The target is a DUF6966 domain-containing protein from Mycoavidus.

Target sequence: MTQAEDIKLILIEMLALLKLSNAKEWEKTIQKLSYEILDIPNETKREILSLYGGMGSLNDLILHKDGYPLKKENDEFDSLKTQLYDLCREDLIVGKGKE

Starting binder sequence: SPEEERRRAKERLKKRLKDVIYELIEQGVVSVGNGSAIKRFLLELIKSDLSVEEIRRKFKAKVREYAGDNEVAEAILQ

Modelled complex:
């Protein structure tokens, strides 16, 4: 399984969690990236990495339903975010500076 | 190693303080939107060179900026 396929699977898992939270804008963003990662992987990885900074970024997202935080789902989502970041960064530096 | 111990301590702190944010939202002390702002501030603190103690102090101050003199908030921050 390619690293792009691994990234796609993580995005699909994140999408499922976003749907539980009814986070429609993030659903659109993650779904688009899940389709693009196989076609244009390097550009898509850079786009994904750009989501981890700034106000209203992926990092400060809180999954909730009717104002109630989904604590377990937030923990799962945060774990997936870490895996996604590591995969996107690893592939861009393969063979150089990797430890 | 000392570096690993610091990283683990910060990771544990990050997890604990995220749970604090979720509890503040659940108890109605802060909105989901204000909770997200506090979470962003926390993540910036974790990435900084600040000590665990300094991060906790600044986090509590940020929560108080949103919650004010709220007894439920103080109980959760304890």
């Amino acid at each position: 399984m390619t690293q792009a396929e691994d990234i796609k699977l993580i995005l699909i898992e994140m999408l499922a969690l976003l749907k539980l939270s009814n986070a429609k804008e993030w659903e659109k963003t993650i779904q688009k990236l899940s389709y693009e990662i196989l076609d244009i992987p390097n550009e898509t990885k850079r786009e994904i990495l750009s989501l981890y900074g700034g106000m209203g970024s992926l990092n400060d997202l809180i999954l909730h339903k009717d104002g109630y935080p989904l604590k377990k789902e937030n923990d799962e989502f945060d774990s997936l975010k870490t895996q996604l970041y590591d995969l996107c960064r690893e592939d861009l530096i393969v063979g150089k500076g990797k430890e | 190693s000392p570096e690993e111990e610091r990283r683990r301590a910060k990771e544990r702190l990050k997890k604990r303080l995220k749970d604090v944010i979720y509890e503040l939202i659940e108890q109605g002390v802060v909105s989901v939107g204000n909770g997200s702002a506090i979470k962003r501030f926390l993540l910036e603190l974790i990435k900084s060179d600040l000590s665990v103690e300094e991060i906790r102090r600044k986090f509590k101050a940020k929560v108080r900026e949103y919650a004010g003199d709220n007894e439920v908030a103080e109980a959760i921050l304890q």

Every structure and every effect on binding described here comes from computation rather than experiment.

## Mutant 1: position 25

If we change I to R at position 25 of the binder, we predict much looser binding. In the starting design, our first reference, I25 on helix 1 rests against target I62 and P69. The mutant cannot be placed reliably, probably because this nonpolar patch suits a charge poorly.

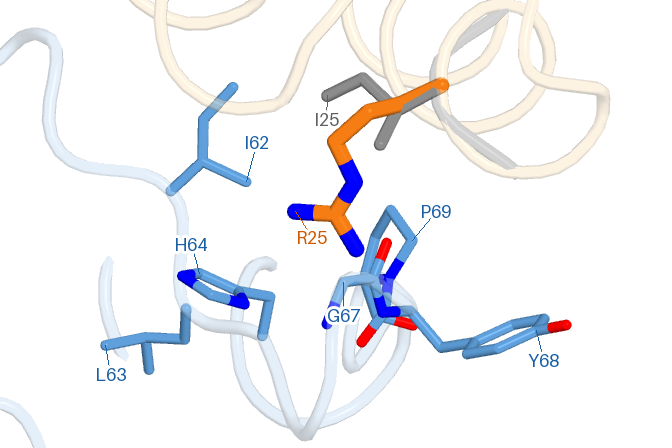
I to R at position 25, overlaid on the reference pose near target I62 and P69, with the old side chain gray, the new orange and target residues blue. Here and below, any dashes link polar atoms that lie close in one sampled model; the text follows the consensus of the predictions, so the two can differ.

## Mutant 2: position 26

Modeling suggests that E to L at position 26 lowers affinity. Leucine on helix 1 keeps the contact with target Y68 and adds P69, but this apparently cannot replace glutamate's salt bridge to target K71.

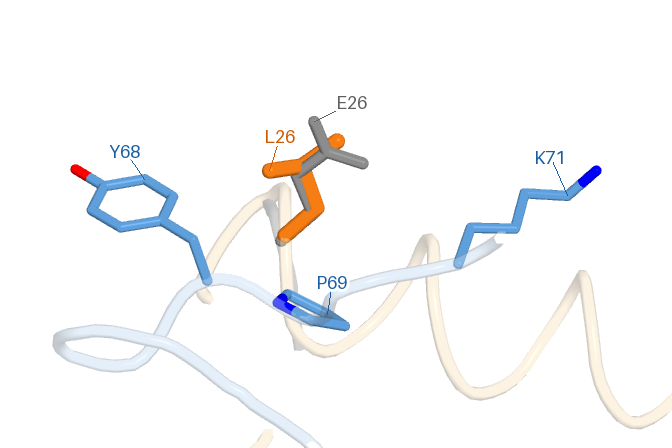
E to L at position 26, with target Y68, P69 and K71.

## Mutant 3: position 22

At first look, Y to W at position 22 seems to hurt predicted binding badly. Tyrosine on helix 1 lies against target I62, P69, K71 and N74. Tryptophan gives no dependable pose, perhaps because its larger ring fits poorly.

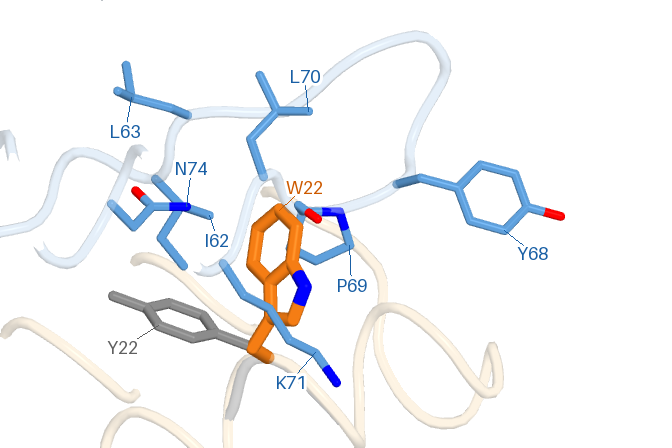
Y to W at position 22, overlaid on the reference pose near target I62, P69, K71 and N74.

## Mutant 4: positions 21, 35 and 36

If we introduce I to L at position 21, G to L at 35 and S to L at 36, we expect far looser binding. Binder I21 and G35 only graze target I62, while S36 on helix 2 hydrogen-bonds to the backbone of target D60. Leucine cannot offer that side-chain bond, but the mutant's uncertain placement cannot be traced to one change.

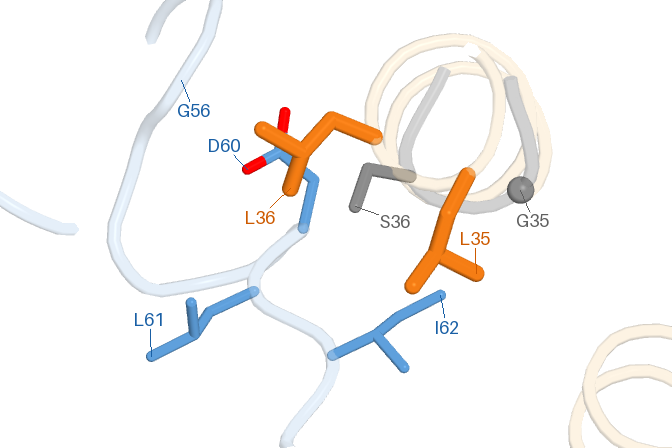
S to L at position 36 and G to L at 35, overlaid on the reference pose near target D60 and I62.

## Mutant 5: positions 22, 23 and 36

Modeling suggests that with Y to R at position 22, E to R at 23 and S to D at 36, affinity falls steeply. No convincing complex forms. The arginines would lie near target K71 and the aspartate near target D60, so repulsion may contribute, as may losing the tyrosine ring.

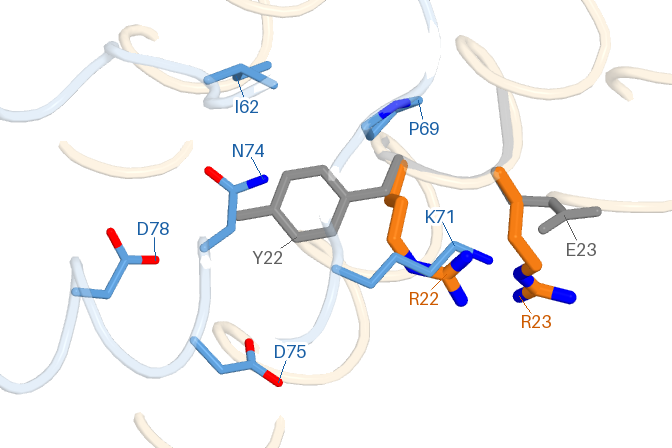
Y to R at position 22 and E to R at 23, overlaid on the reference pose near target K71 and N74.

## Mutant 6: position 39

A quick assessment of K to S at position 39 predicts severe harm to binding. From helix 2, lysine contacts target D60 and I62, hydrogen-bonds to the L61 backbone and pairs with D78, despite nearby target K81. Serine is probably too short for this network, and the pose becomes uncertain.

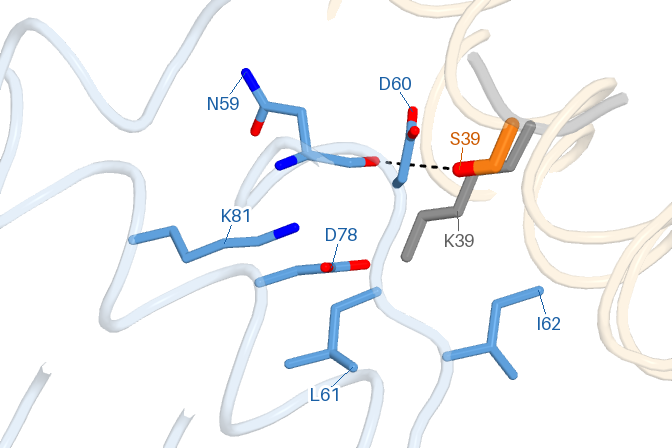
K to S at position 39, with target D60, L61, I62 and D78.

## Mutant 7: position 40

If we introduce R to H at position 40, we predict tighter binding. Arginine on helix 2 only brushes target G54, M55 and D60, whereas histidine settles against all three. A compact ring seems to suit this loop surface, and the mutant becomes the reference.

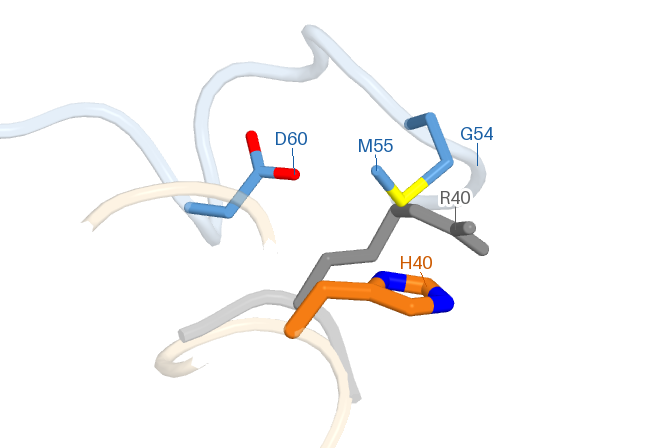
R to H at position 40, with target G54, M55 and D60.

## Mutant 8: position 25

Modeling suggests that with I to M at position 25, the binder gains affinity. Both residues touch target I62 and P69, so the contacts alone do not explain the gain, though flexible, unbranched methionine may fit more closely. M25 joins H40 in the reference.

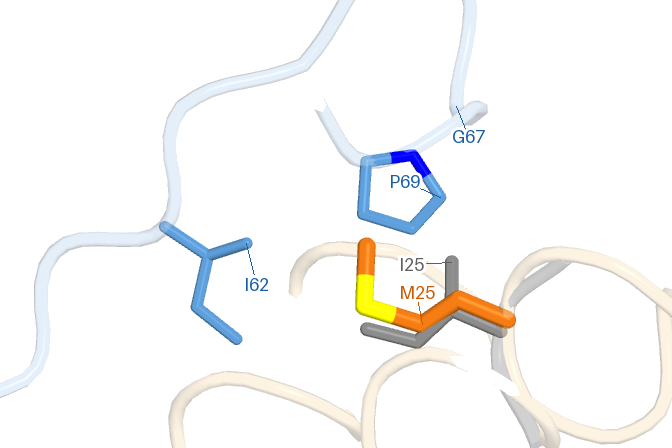
I to M at position 25, with target I62, G67 and P69.

## Mutant 9: positions 5, 35 and 45

Taken together, E to R at position 5, G to A at 35 and L to F at 45 seem to help predicted binding. Positions 5 and 45 make no lasting target contact, position 35 still grazes target I62, and binder Y22 loses its contact with that residue. Alanine may stabilize helix 2, but the contacts offer no explanation and no change is isolated. All three enter the reference.

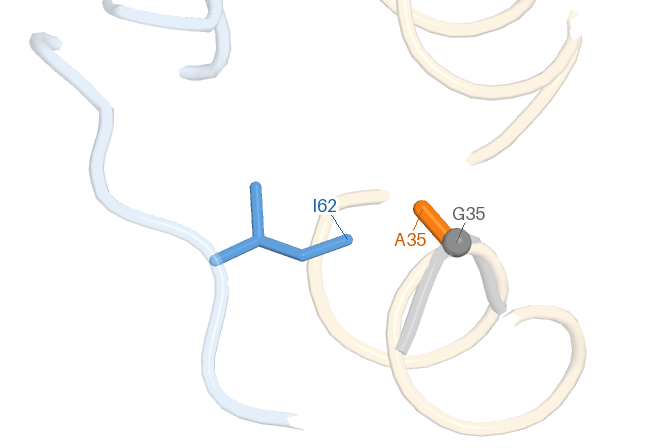
G to A at position 35, with target I62.

## Mutant 10: position 25

If we introduce M to D at position 25, we expect much looser binding. Aspartate keeps target P69 and hydrogen-bonds to H64, but leaves I62. Meanwhile binder Y22 trades target P69 for I62, and binder E26 gains target Y68. The cost of a charge on a nonpolar patch probably outweighs these additions.

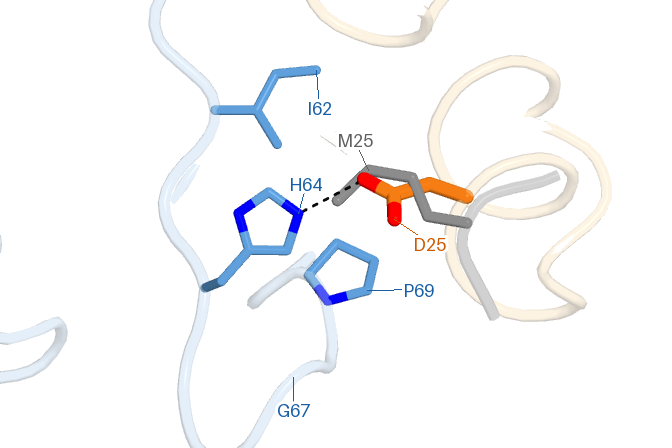
M to D at position 25, with target I62, H64 and P69.

## Mutant 11: position 25

Modeling suggests that M to I at position 25, which restores the starting residue, sharply reduces affinity. The partners remain target I62 and P69, so the difference presumably lies in finer details of shape.

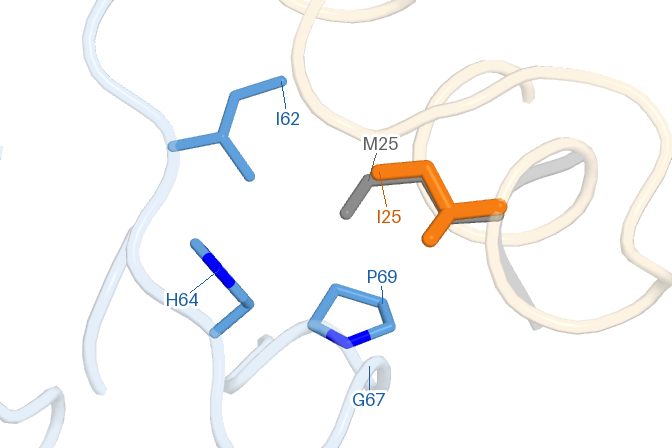
M to I at position 25, with target I62 and P69.

## Mutant 12: position 22

At first look, Y to L at position 22 seems very damaging to predicted binding. Tyrosine's contacts with target P69, K71 and N74 disappear, leucine finds no steady partner, and the binder shifts. Hydrophobicity alone appears insufficient here.

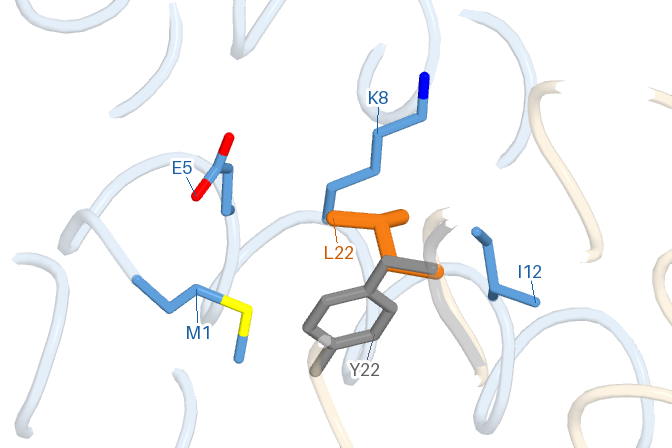
Y to L at position 22, with the reference binder overlaid on the new pose near target M1, E5, K8 and I12.

## Mutant 13: position 22

If we introduce Y to Q at position 22, we predict far looser binding. The mutant has no trustworthy pose. Glutamine is polar, like tyrosine's hydroxyl, but probably lacks the broad face needed against target P69, K71 and N74.

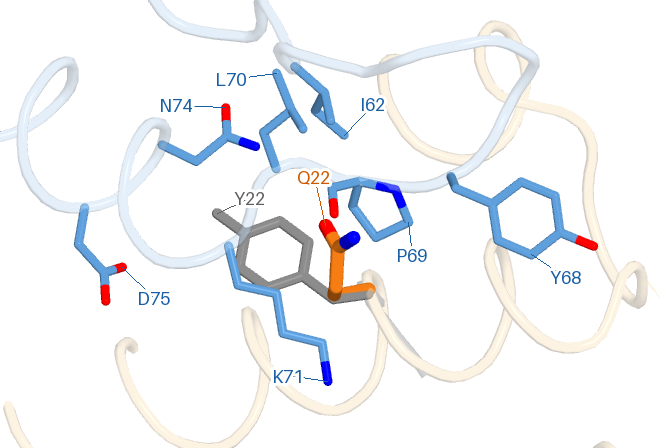
Y to Q at position 22, overlaid on the reference pose near target P69, K71 and N74.

## Mutant 14: position 39

Modeling suggests that K to H at position 39 costs affinity. Histidine still touches target D60 and I62, and its hydrogen bond goes to the backbone of D60 instead of L61. Binder H40 gains a hydrogen bond to target D60 but loses G54. The missing salt bridge to target D78 is a likely cause, consistent with the serine result.

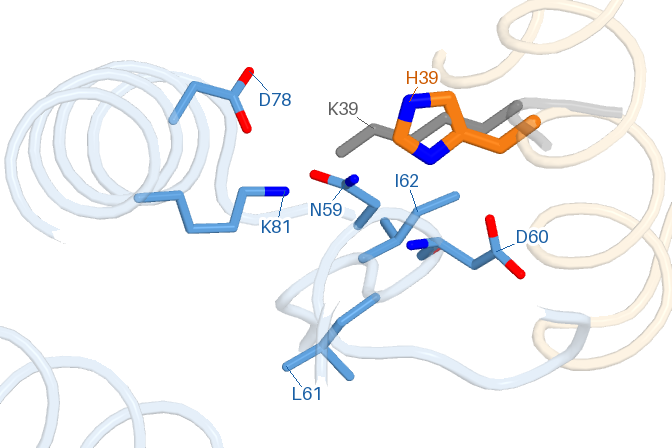
K to H at position 39, with target D60, L61, I62 and D78.

## Mutant 15: position 43

A quick assessment of L to F at position 43 predicts weaker binding. Leucine on helix 2 sits against target N59, whereas phenylalanine only skims N59 and D78. The rigid ring apparently fits less well.

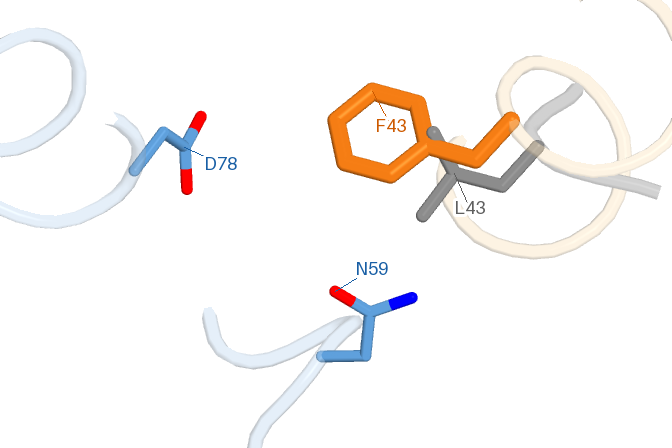
L to F at position 43, with target N59 and D78.

## Mutant 16: positions 5, 30 and 34

If we introduce R to E at position 5, V to I at 30 and N to D at 34, we expect roughly steady binding. None holds a lasting target contact before or after, and the reference stays. The result hints that binder R5 contributes little to the gain in mutant 9.

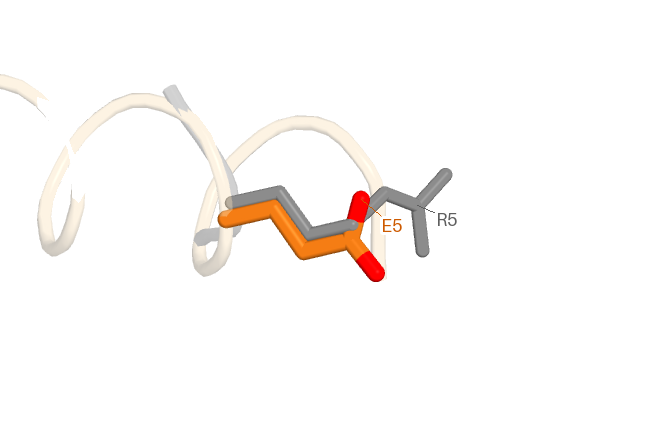
R to E at position 5, with no target residue close enough to draw.

## Mutant 17: positions 32, 35 and 40

Modeling suggests that with V to T at position 32, A to T at 35 and H to W at 40, the binder loses much affinity. In the reference, V32 meets target H64 and G67, A35 grazes target I62, and H40 covers target G54, M55 and D60. The mutant lacks a reliable pose. Added polarity or bulk along helix 2 could be responsible, but the changes cannot be separated.

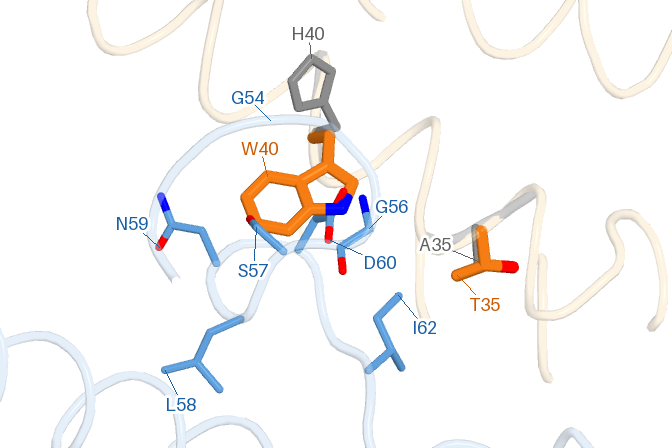
H to W at position 40 and A to T at 35, overlaid on the reference pose near target G54, D60 and I62.

## Mutant 18: position 35

On its own, A to W at position 35 seems to hurt predicted binding severely. Alanine just reaches target I62, and with tryptophan the binder's placement is uncertain. A light contact apparently need not mean spare room.

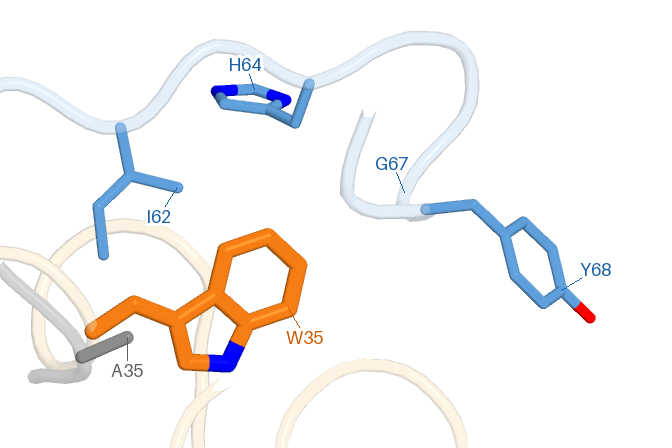
A to W at position 35, with target I62, H64, G67 and Y68.

## Mutant 19: position 25

If we introduce M to L at position 25, we predict much looser binding. Leucine keeps target P69 but touches G67 in place of I62. As with isoleucine, a branched chain seems a poor substitute for methionine.

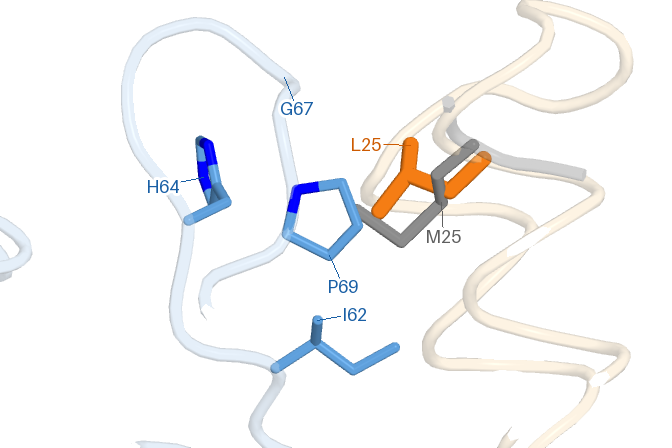
M to L at position 25, with target I62, G67 and P69.

## What the target favors

The best design is mutant 9, with a confidently modeled interface and far better predicted binding than the start. It carries R5, M25, A35, H40 and F45.

Final binder sequence: SPEERRRRAKERLKKRLKDVIYELMEQGVVSVGNASAIKHFLLEFIKSDLSVEEIRRKFKAKVREYAGDNEVAEAILQ

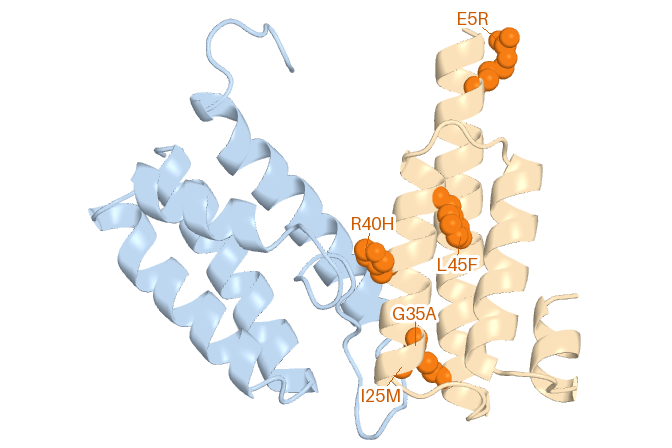
The final complex, with the target pale blue, the binder pale orange and side chains that differ from the start as orange spheres.

On binder helix 1, the predictions favor tyrosine at 22 against target P69, K71 and N74, flexible, nonpolar methionine at 25 against I62 and P69, and glutamate at 26 paired with K71. On helix 2, they favor lysine at 39 reaching target D78 and the L61 backbone, compact histidine at 40 over G54, M55 and D60, leucine at 43 beside N59, and a small residue at 35.

Other modeled contacts are not tested individually: binder K18 pairs with target D78, V32 meets target H64 and G67, S36 hydrogen-bonds to the target D60 backbone, and F41 touches target M55.

The predictions argue against replacing the binder's tyrosine at 22, placing charged or branched residues at 25, giving up the salt bridges at 26 and 39, and adding bulky rings at 35 or 43.